# Minibinder variants against a Rhodobacterales phosphoglycerate mutase

The target was 2,3-bisphosphoglycerate-dependent phosphoglycerate mutase from Rhodobacterales, or possibly one domain of it, and the binder was an 86-residue helical minibinder.

Target sequence: MSKTLIVMRHAKSSWDFPFDDFDRPLNARGYKAANALGDWLRTQNLAPDETFCSAAKRAQETGAGLDLSIALTQIKPLYMSSPDTLLDHVHQAKGDTVLVIAHNPGIGEFVENLAANAPNHERFFDYPSGATTVFECDITDWRDLTWSSAKVVQFVIPRELP

Starting binder sequence: NELDEYLATLSDEEEQEEEDQEMLEEFEKALEKSTKEYGKKEFAEEVVPSIAQQIIMGADNQEISEEAAEKGLKILMKVYKEYMAQ

The site on the target included a loop carrying K12, W15, F17, P18, F19 and D21, along with M80, P105 and several arginines, among them R29, R123 and R159. All structures and binding effects described here were computed, not measured.

Each variant was built on the template, meaning the best design up to that point, and compared with it. Substitutions always refer to the binder.

## 1. E19S

The E19S variant seemed, by prediction, to bind about as strongly as the template. In helix 2, binder E19 had formed a salt bridge with target R29. Serine still touched the arginine but could not pair with its charge, which suggested that this bridge contributed little. The substitution was not kept.

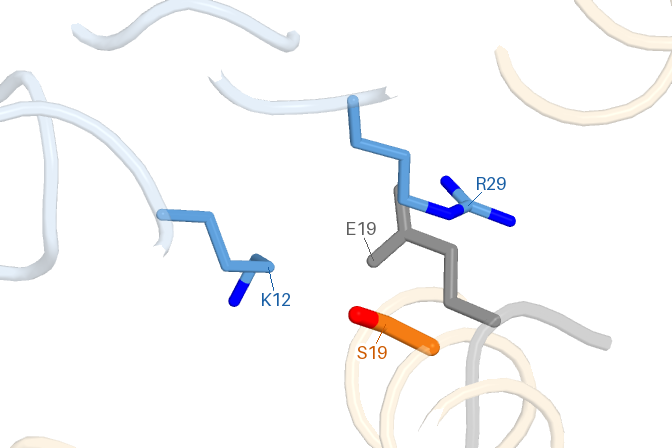
Close-up of E19S, with the old side chain in gray, the new one in orange and target K12 and R29 in blue. Only one of the repeated predictions is pictured each time, with dashes for its possible hydrogen bonds; a bond that most other predictions lack is treated as absent in the text.

## 2. Q54D

With Q54D, predicted binding deteriorated versus the template. Binder Q54, in helix 3, had rested against target F17 and D21 and hydrogen-bonded to the backbone of P18. The shorter aspartate lost these contacts and put a negative charge near target D21, probably adding repulsion. New contacts elsewhere, with target K12 and N104, did not compensate, and Q54 stayed.

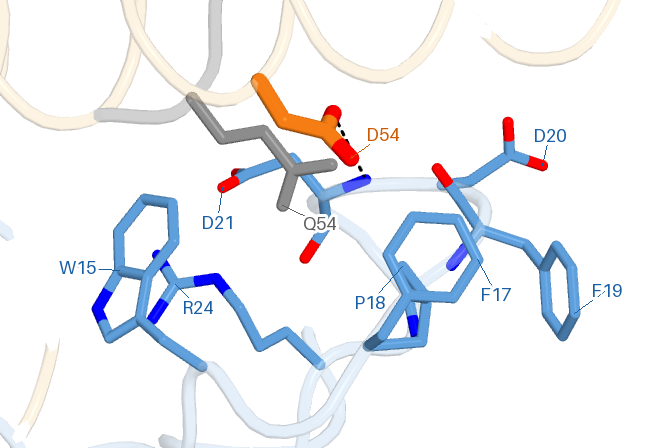
Q54D beside target W15, F17, P18, F19, D20, D21 and R24.

## 3. Q16Y

For Q16Y, computed binding stayed put. Binder Q16, in helix 2, had hydrogen-bonded to target R159, whereas tyrosine bonded to target R123. One arginine partner was apparently worth about as much as the other, and the template was unchanged.

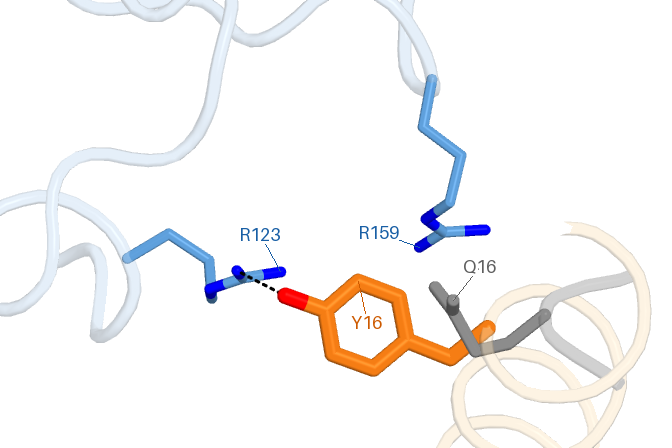
Q16Y with target R123 and R159.

## 4. F27Y

F27Y, compared with the template, produced equivalent modelled binding. In helix 2, binder F27 had lain against target W15 and F17, and tyrosine kept only F17. Binder E26 and N61 gained hydrogen bonds to target W15 and R9, respectively, while binder A30 parted from target D16. The gains and losses may have cancelled, and the tyrosine was not adopted.

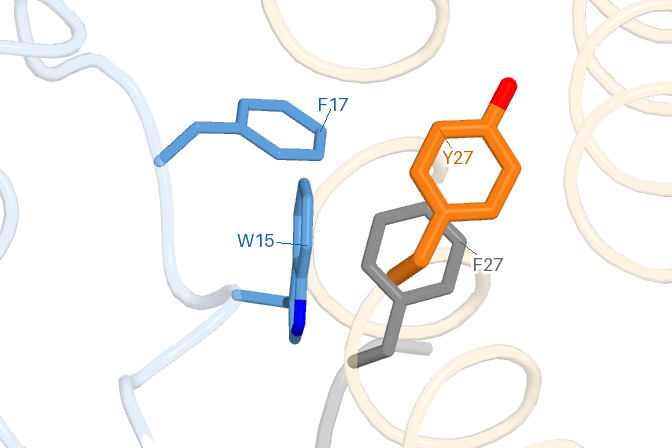
F27Y next to target W15 and F17.

## 5. E18D+I55K

The E18D+I55K variant was predicted to bind far less strongly than the template. Binder E18, in helix 2, had made no lasting contact, while I55, in helix 3, had sat against target W15 and F17. The variant could not be placed reliably on the target, so its contacts were unknown. A charged lysine facing those aromatic rings was the likelier cause, although neither substitution was tested alone. Both were dropped.

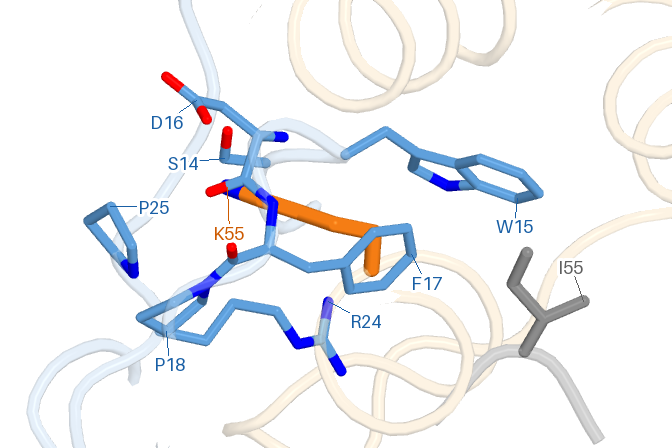
I55K, with the variant overlaid on the earlier design's pose, near target residues including W15, F17, P18 and R24.

## 6. D12P

With D12P, predicted binding improved over the template. Binder D12, early in helix 2, had made a backbone hydrogen bond to target R159. Proline instead leaned on target E122 and R123, and the backbone of binder N61 gained a hydrogen bond to target R9. Proline often suits the first turn of a helix, and removing an acid near target E122 may also have helped. This variant became the template.

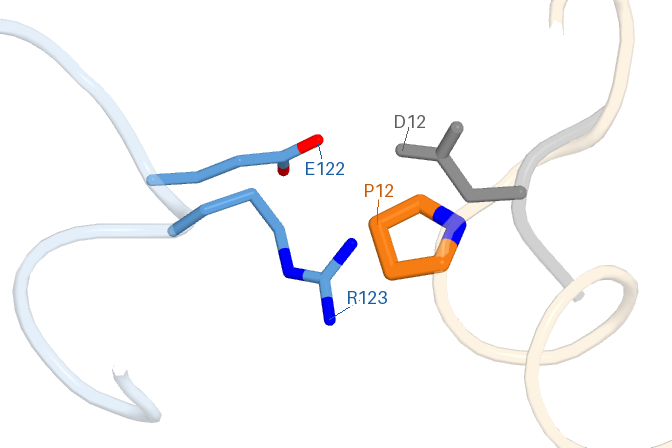
D12P with target E122 and R123, the old binder overlaid on the new pose.

## 7. M57R

For M57R, computed binding went down. Both side chains at this helix 3 position touched target D21 and M80, while binder E63 switched a hydrogen bond from target S13 to H10. These contacts did not clearly explain the decline. M57 was retained.

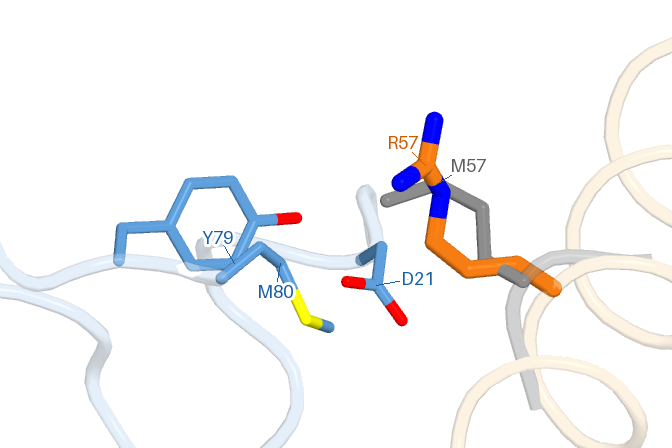
M57R among target D21, Y79 and M80.

## 8. E15K

E15K produced looser modelled binding than the template. Binder E15, in helix 2, had formed salt bridges with target R123 and R159, but lysine found no stable partner. Binder M57 also lost target D21, although F27 picked up target W15. Reversing the charge beside the arginines probably turned attraction into repulsion, and E15 stayed.

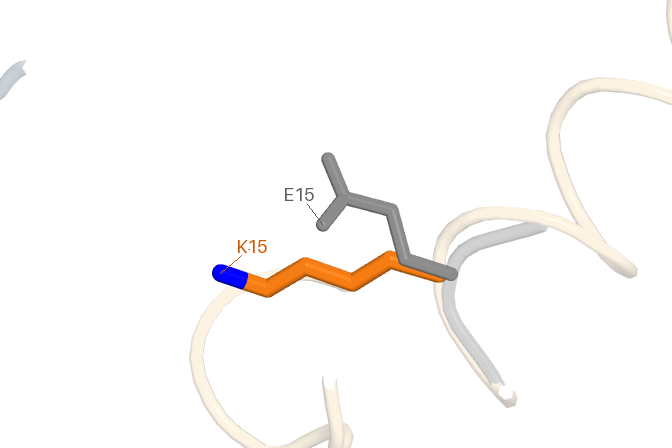
E15K, with the old binder overlaid on the new pose and no target residue near enough to be drawn.

## 9. E19D+D60Y

The E19D+D60Y variant seemed, by prediction, to bind more strongly than the template. Binder E19 had by then been paired with target K12, and aspartate formed salt bridges with both K12 and R29. In helix 3, binder D60 had only grazed target P105, whereas tyrosine lay against M80 and P105, a nonpolar surface suited to a ring.

Binder E15 also gained a salt bridge to target K12, and binder L10 and Q53 gained hydrogen bonds to target R159 and D21, respectively. Either substitution, or both, could have driven the improvement, and they were carried forward together.

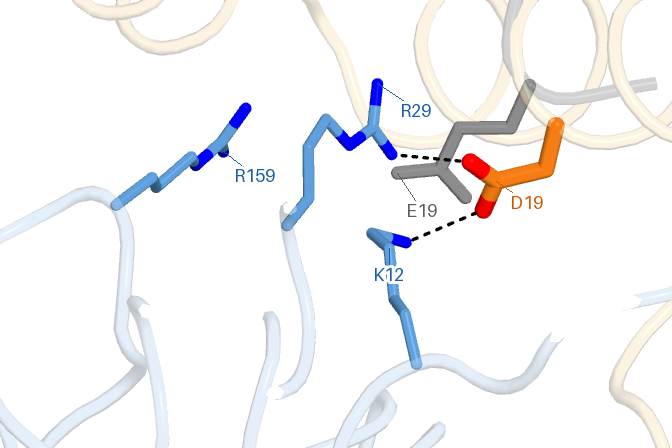
E19D with target K12, R29 and R159.

## 10. E18F+E26A

With E18F+E26A, predicted binding improved over the template. In helix 2, binder E18 had lacked a consistent partner, while phenylalanine rested on target R29, as aromatic rings often do with arginine. Alanine gave up the hydrogen bond from binder E26 to the target W15 backbone but still touched that residue.

Binder F27, A30 and I51 all gained contact with target F17, while some contacts with target D16, F19 and D21 were lost. A closer nonpolar fit may have outweighed those losses, though neither substitution could be credited alone. Both entered the template.

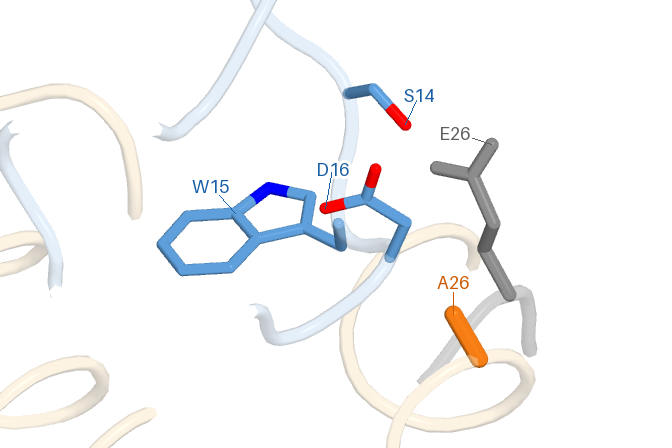
E26A beside target S14, W15 and D16.

## 11. L10D

For L10D, computed binding went down. Binder L10, in the loop before helix 2, had hydrogen-bonded through its backbone to target R159. Aspartate made no lasting contact, and binder T9 took over that bond. Binder D4, L7 and Y38 lost their respective contacts with target K32, R29 and F19, suggesting that leucine helped position helix 1 and seat the binder. L10 was kept.

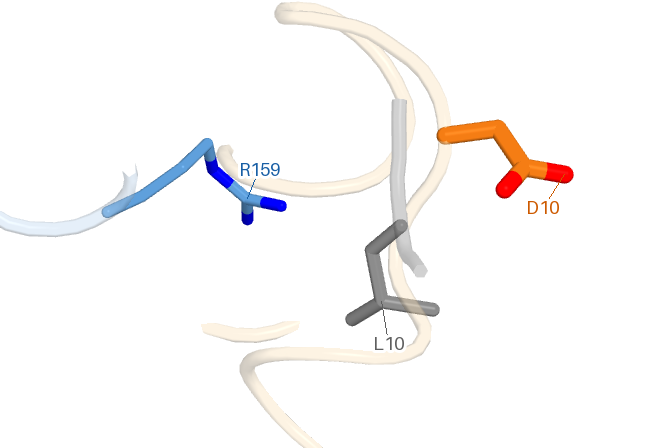
L10D near target R159.

## 12. F27L

F27L, compared with the template, produced tighter modelled binding. Leucine touched target F17 just as phenylalanine had, so the contacts did not explain the gain. Together with the neutral result for tyrosine on an earlier template, this suggested that the position needed no ring and that leucine might fit more comfortably. This variant became the template.

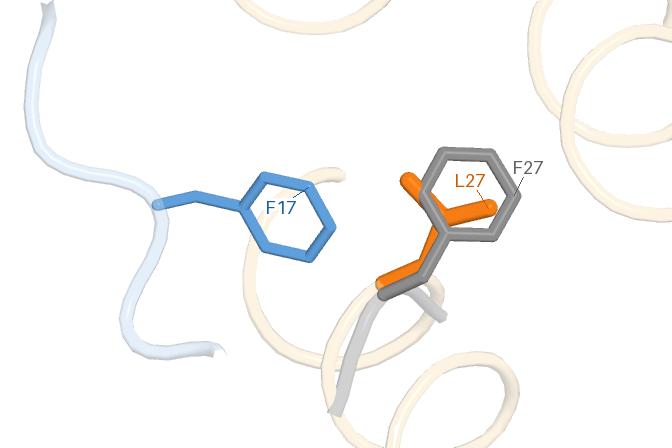
F27L against target F17.

## 13. E22D+M57H

The E22D+M57H variant was expected to bind about as strongly as the template. In helix 2, binder E22 had formed a salt bridge with target R29, while the shorter aspartate merely brushed target W15. Target R29 gained a bridge to binder E15, possibly in compensation, and lost contact with binder F18. Histidine preserved the contacts of M57 with target D21 and M80. Neither substitution was adopted.

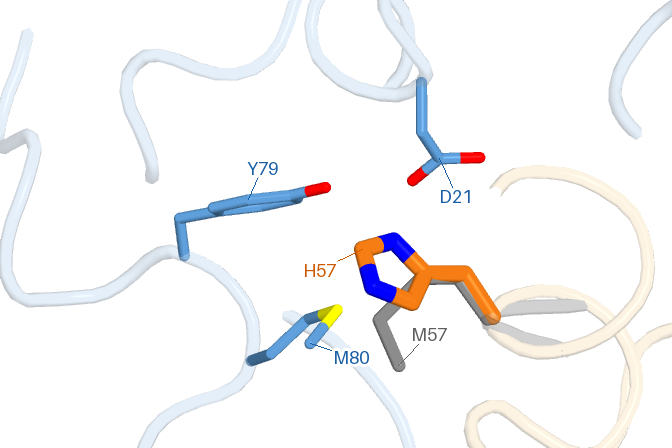
M57H among target D21, Y79 and M80.

## 14. M23E

With M23E, predicted binding deteriorated sharply versus the template. Binder M23, in helix 2, had nestled against target W15 and F17, and glutamate reached only W15. Binder E15 lost its bridge to target K12 and binder Q54 no longer lay against target P18, although binder E63 gained target H10 and S13. The likely cost was stripping water from a charged group against an aromatic surface. M23 stayed.

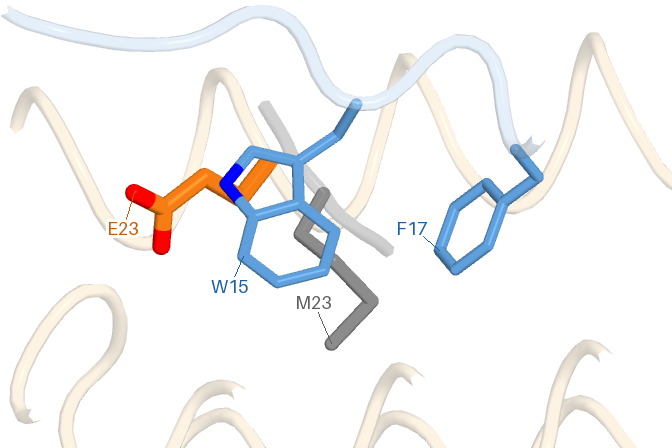
M23E with target W15 and F17.

## 15. M23L

For M23L, computed binding stayed put. Like glutamate, leucine kept target W15 and lost F17, but without the penalty. This pointed to charge, more than the missing F17 contact, as the trouble with M23E. The template was unchanged.

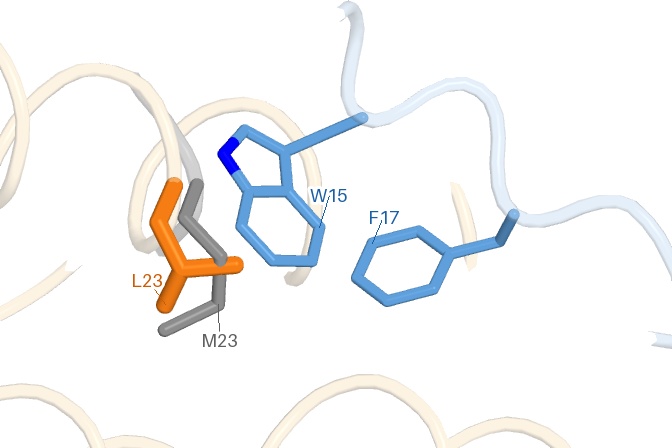
M23L with target W15 and F17.

## Final design

The best design overall was variant 12, which carried D12P+E18F+E19D+E26A+F27L+D60Y. It was predicted to bind far better than the start, and its interface was modelled with confidence.

Final binder sequence: NELDEYLATLSPEEEQEFDDQEMLEALEKALEKSTKEYGKKEFAEEVVPSIAQQIIMGAYNQEISEEAAEKGLKILMKVYKEYMAQ

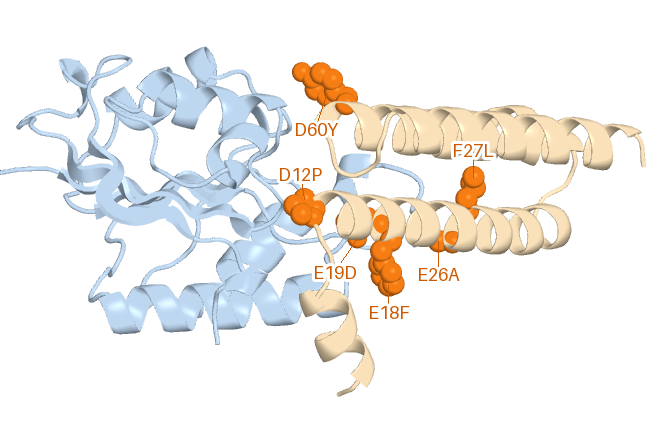
The whole final complex, with the target in pale blue, the binder in pale orange and the side chains that differ from the start as orange spheres.

## What the predictions favored

The predictions favored nonpolar side chains over target W15 and F17, supplied by binder M23, A26, L27, A30, I51 and I64. Leucine was tolerated at binder position 23 and preferred at 27. Further along the target loop, binder S50 and Q54 offered neutral hydrogen-bonding groups to the backbone of F19 and P18.

Around the target's basic residues, the favored design used acids: binder E15, D19 and E22 for target K12, R29 and R159, and binder E63 for target R24 and R58. Leucine at binder position 10 and proline at 12 were each preferred to aspartate. Aromatic side chains at binder position 18, facing target R29, and position 60, facing target M80 and P105, appeared in improved variants, though only alongside another substitution.

The predictions argued most strongly against charge on the aromatic patch, as at binder position 23 and probably 55. They also disfavored lysine at binder position 15, arginine at 57 and aspartate at 54, beside target D21.